# Designing a nanobody against a Vibrionaceae HTH crp-type domain-containing protein

The target is an HTH crp-type domain-containing protein from Vibrionaceae: MLKNEFRVAKLLLLVSRLNGMPNELNPILYTQDKLAHLSRCTRQTLSRSLQQLAKEGMIEIGYRRIDIINERKLNTFISEGLAR

Starting nanobody: EVQLLESGGGEVQPGGSLRLSCAASGSTFDVEVSSWYRQAPGKQREWVSTIVLGEEPRYAESVKGRFTISRDNAKNTLYLQMSSLRAEDTAVYYCARLFADDSRGGDFDLYWGQGTLVTVKP

Here is the predicted structure of the unmutated complex.
């Protein structure tokens, strides 16, 4: 099983591609409760993971939305988790 | 192993209707995010619709009011009801579904079906 931050990163990338054009990063408009459910972690753990990804410049957390701002870095982060 | 199988494609006259199905088989798991995509000859694959359990369905502007996405949780099957079909709807339609695979410790991944051809004839 991937660590929580890698699972959350993977979830964000996959849902952003499933919510619109496949070559675009679409805003993630789900609640943090829904995202926690989808990533199979607690709301507290999800929030912590999101803050880490934002601190590292991969995403931006806004009011009721999350945007991926550095797709390349996010992909690399996910790939490092899968290599374990 | 999770497998997706689309069905329901075929030839139809303009203004006609078709219902596409995407059945999932394999390990038991929770499927809460599902989409339909389509690809016309010589064009890039384009998004059609997405349904997330507990949320309102979303549609590409070109299909709003004509297509309805739905799911049958008991059968683990995704549907696309298409009506008022037009020539520009001719494409191979693909389902894409997010599955959490219990044999992988609950890790999720994106799975694609093989596609089903919809042809709208003049």
């Amino acid at each position: 099983m991937l660590k929580n931050e890698f699972r959350v990163a993977k979830l964000l990338l996959l849902v952003s591609r499933l919510n619109g054009m496949p070559n675009e990063l679409n805003p993630i408009l789900y609640t943090q409760d829904k995202l926690a459910h989808l990533s199979r972690c607690t709301r507290q753990t999800l929030s912590r993971s999101l803050q880490q990804l934002a601190k590292e410049g991969m995403i931006e957390i806004g009011y009721r939305r999350i945007d991926i701002i550095n797709e390349r870095k996010l992909n690399t982060f996910i790939s490092e988790g899968l290599a374990r | 192993e999770v497998q997706l199988l689309e069905s329901g494609g075929g030839e139809v006259q303009p203004g006609g209707s078709l219902r596409l199905s995407c059945a999932a088989s394999g390990s038991t798991f929770d499927v809460e995010v599902s989409s339909w995509y389509r690809q016309a000859p010589g064009k890039q694959r384009e998004w059609v619709s997405t349904i997330v359990l507990g949320e309102e369905p979303r549609y590409a502007e070109s299909v709003k009011g004509r297509f309805t996405i739905s799911r049958d949780n008991a059968k683990n099957t995704l549907y696309l009801q298409m009506s008022s079909l037009r020539a520009e709807d001719t494409a191979v339609y693909y389902c894409a579904r997010l599955f959490a695979d219990d044999s992988r410790g609950g890790d999720f991944d994106l799975y694609w079906g093989q596609g089903t051809l919809v042809t709208v004839k003049p």

Every structure and binding outcome here comes from prediction, not measurement.

## CDR3 and the edge of CDR2

The first mutant is p.Phe108Ile (numbering is sequential along each chain). The binder's Phe108 lies against target Arg7, Lys10, Leu11 and Leu14. The modelled interaction is essentially unchanged, so the starting design remains the current lead. Isoleucine keeps the Arg7 contact and a backbone hydrogen bond to Lys10, suggesting that the ring is dispensable.

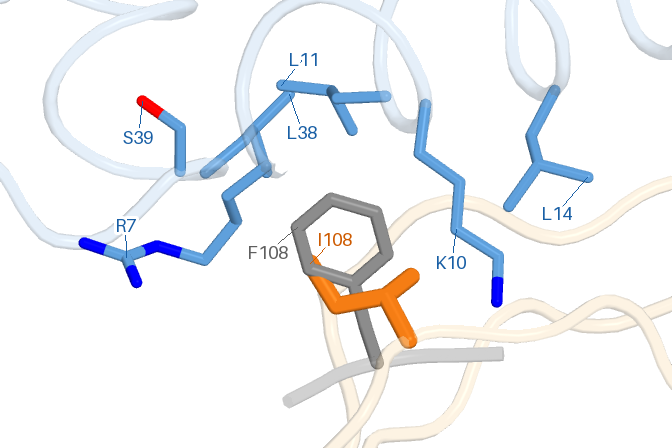
Here p.Phe108Ile (old side chain gray, new orange) appears with target Arg7, Lys10, Leu11 and Leu14 (blue). Throughout, dashed lines are the polar contacts of just the one model drawn; only those that persist from model to model count as bonds in the text.

The edit p.Asp107Met replaces an aspartate that forms a salt bridge with target Arg7 and hydrogen-bonds to the Leu2 backbone. This mutant is predicted to bind more tightly and becomes the current lead. Methionine nestles among target Leu2, Phe6, Arg7, Lys10 and Leu82. Covering their nonpolar atoms probably outweighs the lost charge pairing.

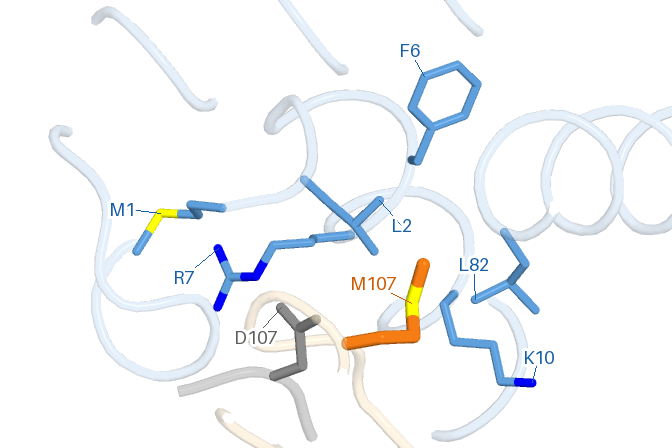
The edit p.Asp107Met beside target Leu2, Phe6, Arg7 and Leu82.

In CDR2, p.Leu53Asp alters a residue whose backbone hydrogen-bonds to target Lys34. The modelled interaction gets weaker, and leucine stays. That bond survives, so the contacts offer no clear explanation.

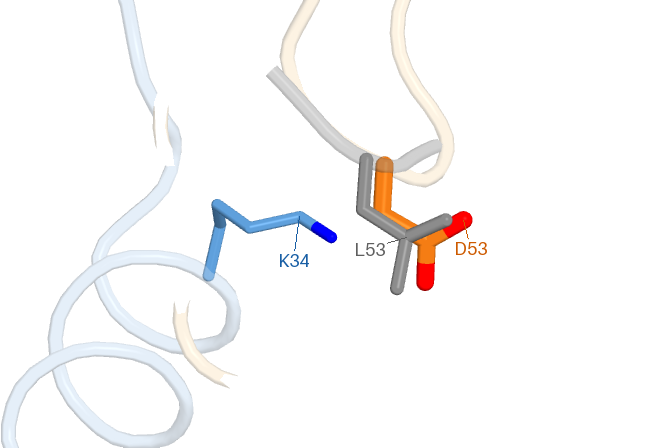
Target Lys34 beside p.Leu53Asp.

The next mutant pairs p.Ala100Tyr with p.Phe108Ile. Binder Ala100 has no stable partner, while Phe108 now touches target Arg7, Leu11 and Ser39. Predicted binding tightens, and both edits enter the current lead. Tyrosine rests against target Leu38 and Arg40 and hydrogen-bonds to the Leu38 backbone; isoleucine meets Arg7, Lys10 and Leu11. The tyrosine plausibly fills unused space, but it is not introduced alone, so credit belongs to the pair.

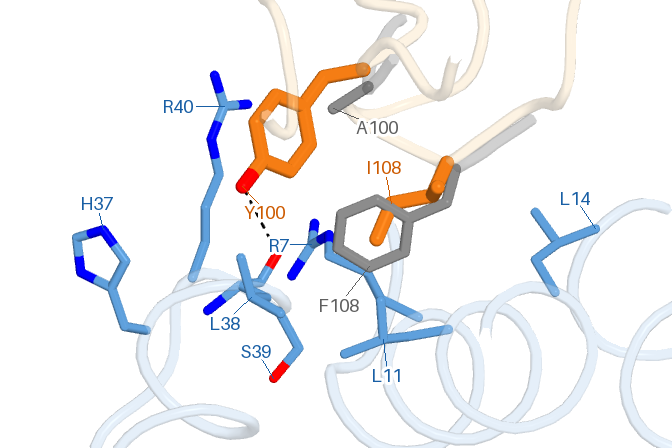
Both p.Ala100Tyr and p.Phe108Ile, with target Arg7, Leu11, Leu38 and Arg40.

With p.Arg104Tyr and p.Leu110Ile, the outgoing arginine grazes target Leu2 and Leu82, and the leucine contacts Leu14 and Leu18. The modelled interaction gets much weaker, and neither edit is kept. Tyrosine finds no lasting partner, while isoleucine retains leucine's neighbors. Its different branching may fit poorly, but either edit could be responsible.

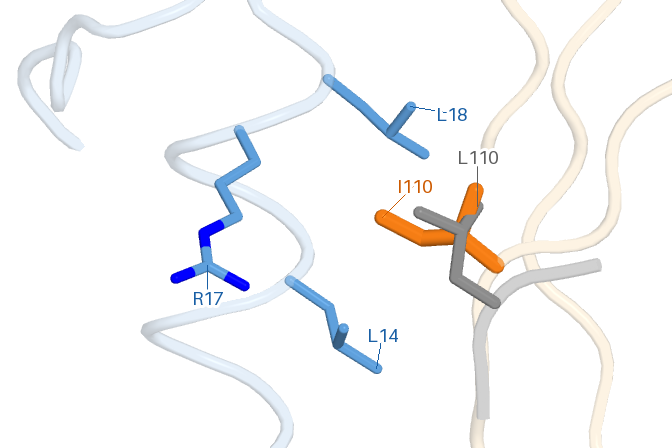
The edit p.Leu110Ile near target Leu14, Arg17 and Leu18.

## CDR1 and its neighboring loops

The edit p.Glu32Asp shortens a residue with no persistent target contact in the current lead. Predicted binding holds level, and glutamate remains. Aspartate is equally unengaged, which probably explains the indifference.

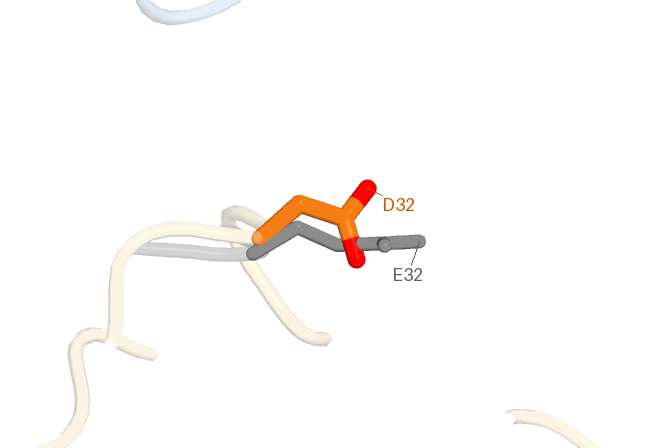
The edit p.Glu32Asp, with no target residue near enough to draw.

Next come p.Gly54Gln and p.Ile108Leu together. The glycine brushes target Lys34; the isoleucine touches Arg7 and Leu11, its backbone bonding to Lys10. This mutant is predicted to bind much more weakly and is dropped. Glutamine makes no stable contact, leucine shifts toward target Lys10 and Leu14, and binder Asp102 loses its salt bridge to target Arg40. Altered packing or the loss of glycine's backbone freedom could be the cause.

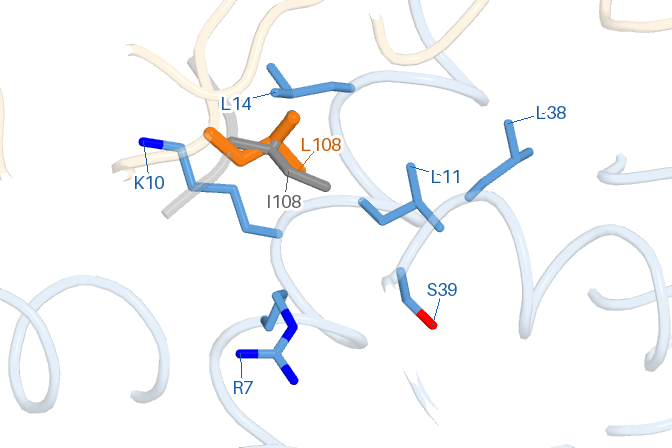
The edit p.Ile108Leu among target Arg7, Lys10, Leu11 and Leu14.

In p.Ser35Phe, the departing serine hydrogen-bonds to the backbone of target Leu18. The modelled interaction gets stronger, making this the current lead. Phenylalanine covers target Leu18 and Asn19, while binder Tyr37 takes up the backbone bond and binder Thr50 bonds to Asn19. The ring apparently adds buried surface while its neighbors satisfy the polar groups.

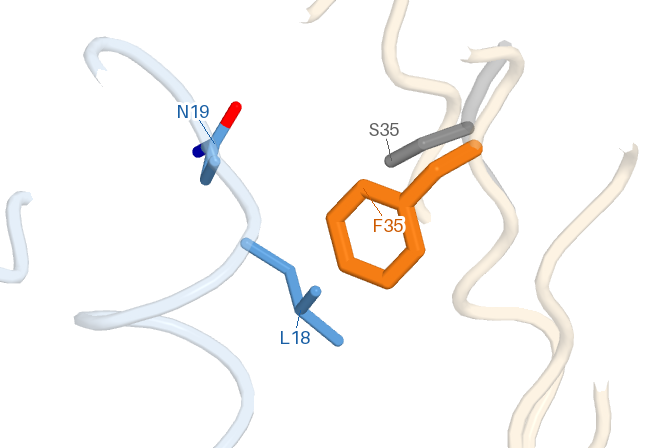
Target Leu18 and Asn19 alongside p.Ser35Phe.

## CDR2 opposite target Tyr30 and Lys34

The edit p.Glu55Ser trims a glutamate lying against target Tyr30 and Lys34. Predicted binding is about the same, and the current lead stands. Serine reaches only Tyr30, suggesting that the lysine contact contributes little.

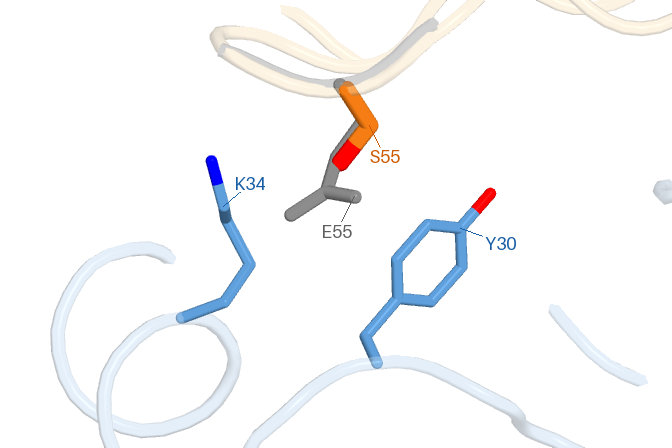
The edit p.Glu55Ser near target Tyr30 and Lys34.

That glutamate changes again in p.Glu55Lys, alongside p.Val52Trp, which replaces a valine touching target Tyr30. A much weaker modelled interaction rules out the pair. The new lysine has no steady partner, tryptophan meets target Lys34 and Leu38, and binder Val31 and Val33 lose Leu38. Crowding and repulsion between lysines are both plausible.

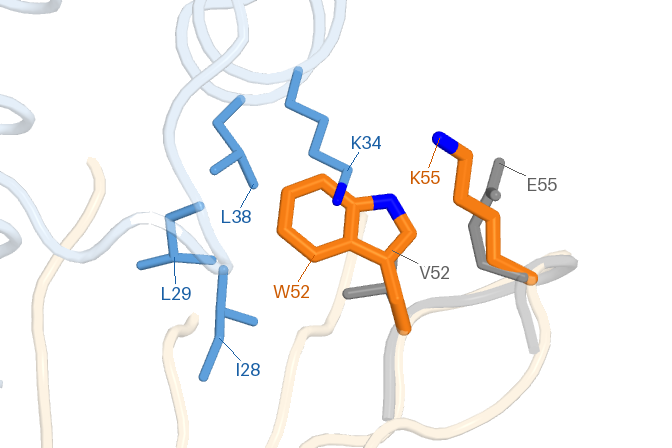
Both p.Val52Trp and p.Glu55Lys near target Lys34 and Leu38, with the old binder superposed on the new pose.

With p.Leu53Gln, we revisit the residue whose backbone bonds to target Lys34. The modelled interaction hardly changes, so leucine stays. The bond persists, as it does with aspartate, hinting that aspartate's penalty reflects its charge or shape more than the loss of leucine.

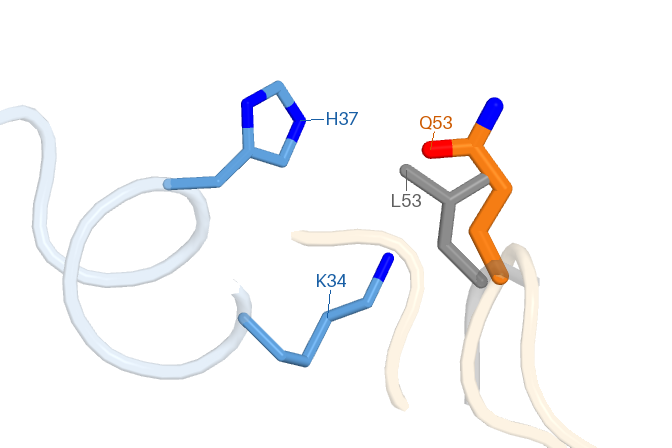
The edit p.Leu53Gln beside target Lys34 and His37.

## CDR3 and CDR1 along the target helices

The edit p.Tyr100Lys replaces the tyrosine that engages target Leu38 and Arg40. Predicted binding becomes much weaker, and tyrosine is retained. The complex cannot be placed reliably, so its contacts are unknown. Losing the ring and putting positive charge near Arg40 could both hurt.

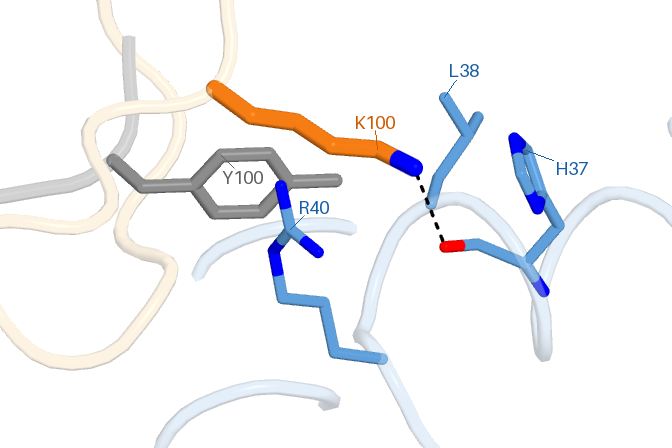
Target His37, Leu38 and Arg40 around p.Tyr100Lys.

Another mutant combines p.Phe35Ser with p.Met107Pro. The phenylalanine covers target Leu18 and Asn19; the methionine touches Leu2, Phe6, Lys10 and Leu82. The modelled interaction gets far weaker, and both edits are discarded. Serine regains its bond to the Leu18 backbone, but proline reaches only Leu82. Lost packing at both sites probably contributes, and proline may also constrain the loop.

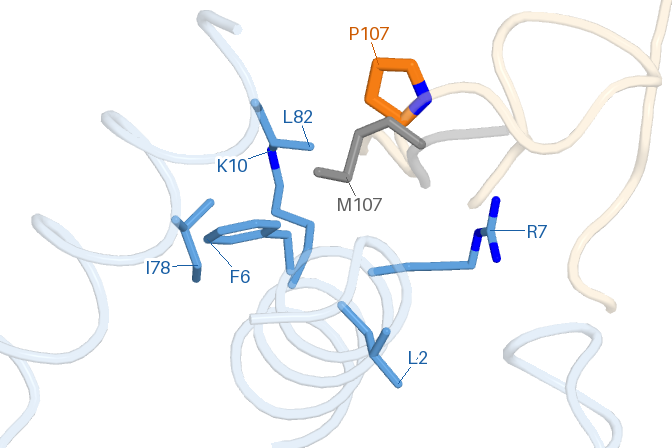
The edit p.Met107Pro with target Leu2, Phe6, Lys10 and Leu82.

In p.Ile108Glu, an acid replaces the side chain touching target Arg7 and Leu11. The mutant is predicted to bind far more weakly and is set aside. No trustworthy arrangement of the complex emerges. Burying a charge beside Leu11 is probably costly, despite the basic residues nearby.

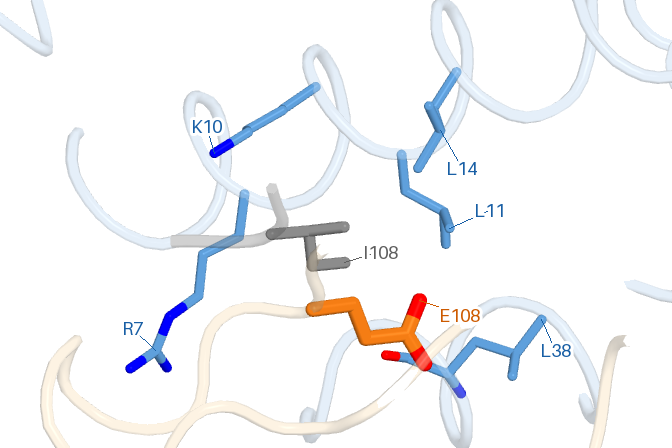
The edit p.Ile108Glu near target Arg7, Lys10, Leu11 and Leu14.

The edit p.Leu110Phe enlarges the residue resting on target Leu14 and Leu18. Modelled binding weakens, leaving the current lead in place. Phenylalanine touches the same leucines, so the partners alone do not explain this; its shape may fit less well.

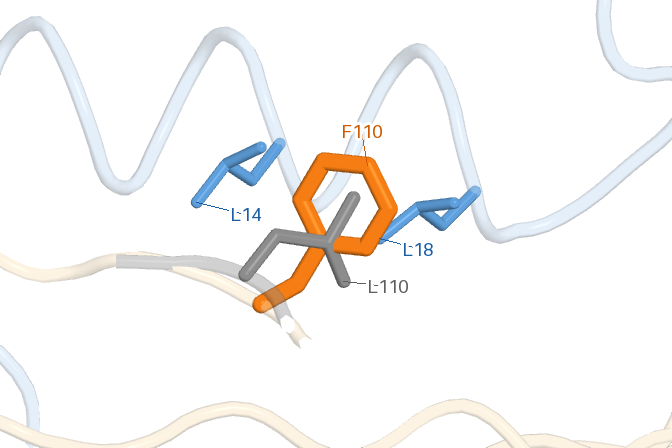
Target Leu14 and Leu18 beside p.Leu110Phe.

The edits p.Val33Trp and p.Tyr100Trp replace residues that both touch target Leu38, with tyrosine also reaching Arg40. Predicted binding is much weaker, and neither is adopted. Binder Trp33 adds target Val15 and Tyr30, while binder Trp100 adds target Ser39 but lacks the hydrogen bond to Leu38. That loss, or excess bulk, may outweigh the added contact.

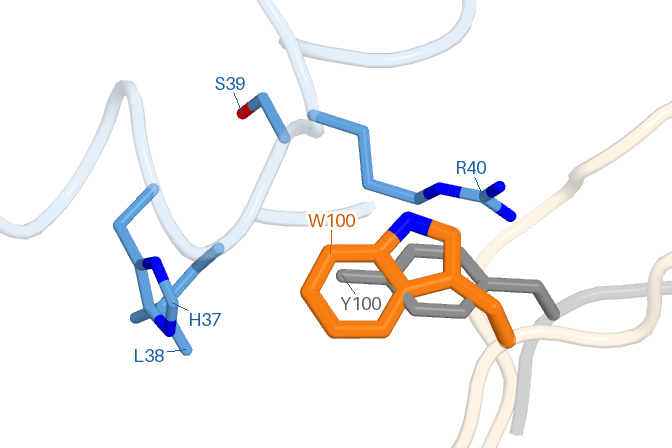
The edit p.Tyr100Trp with target Leu38, Ser39 and Arg40.

In p.Gly105Trp, the original glycine hydrogen-bonds through its backbone to target Arg7. The modelled interaction stays comparable, and glycine remains. Tryptophan preserves the bond and reaches target Lys3 and Phe6, but binder Gly106 loses its own bond to Arg7, perhaps offsetting the gain.

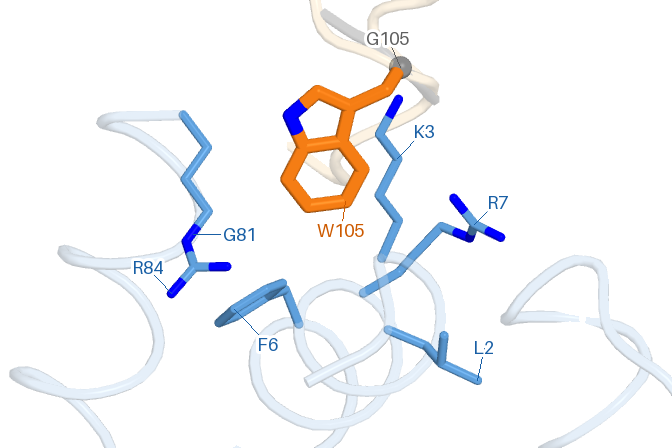
The edit p.Gly105Trp near target Lys3, Phe6 and Arg7.

The edit p.Gly105Lys replaces the same Arg7-bonded glycine. Predicted binding is again little changed, and the edit is not kept. Lysine only skims target Arg7 and Arg84, suggesting a tolerant, peripheral position.

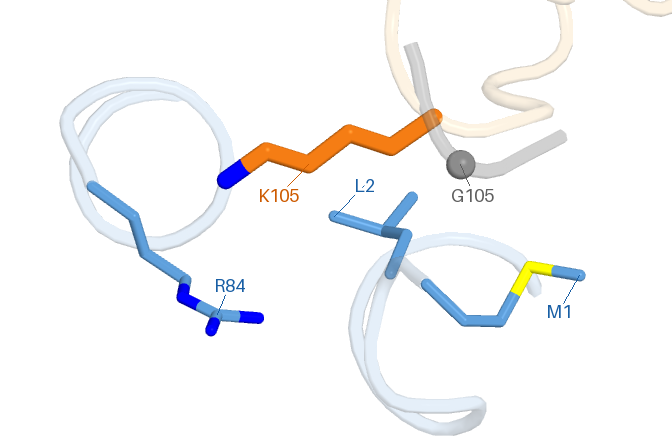
Target Met1, Leu2 and Arg84 around p.Gly105Lys.

## The whole interface

The best design carries p.Ser35Phe, p.Ala100Tyr, p.Asp107Met and p.Phe108Ile. Its interface is confidently modelled, and it is predicted to bind much more tightly than the starting nanobody.

Final sequence: EVQLLESGGGEVQPGGSLRLSCAASGSTFDVEVSFWYRQAPGKQREWVSTIVLGEEPRYAESVKGRFTISRDNAKNTLYLQMSSLRAEDTAVYYCARLFYDDSRGGMIDLYWGQGTLVTVKP

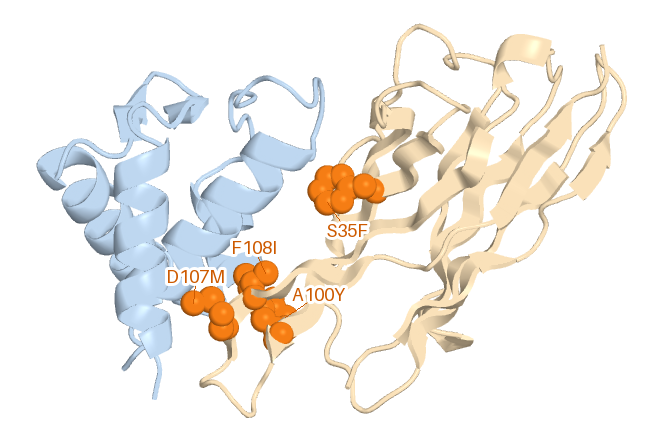
The final complex, with the target pale blue, the binder pale orange and changed side chains as orange spheres.

The predictions favor well-fitted nonpolar side chains along the target's first helix. On the binder, that means flexible Met107 near target Leu2, Phe6 and Leu82, isoleucine or phenylalanine at 108 against target Leu11, and leucine at 110 against target Leu14 and Leu18. They also favor aromatic rings at binder Phe35, over target Leu18 and Asn19, and at binder Tyr100, which combines packing with a hydrogen bond to target Leu38. Polar contacts surround these: binder Thr50 and Arg58 bond to target Asn19, while binder Asp102 and Asp109 pair with target Arg40 and Lys10, respectively.

Binder positions 32, 55 and 105 tolerate the single edits tried, without predicted gain. The predictions argue against aspartate at 53, lysine at 100, glutamate at 108 and phenylalanine at 110. Tryptophan at 33, 52 or 100, proline at 107, and leucine–isoleucine swaps at 108 or 110 also warrant caution, although that evidence comes only from paired edits.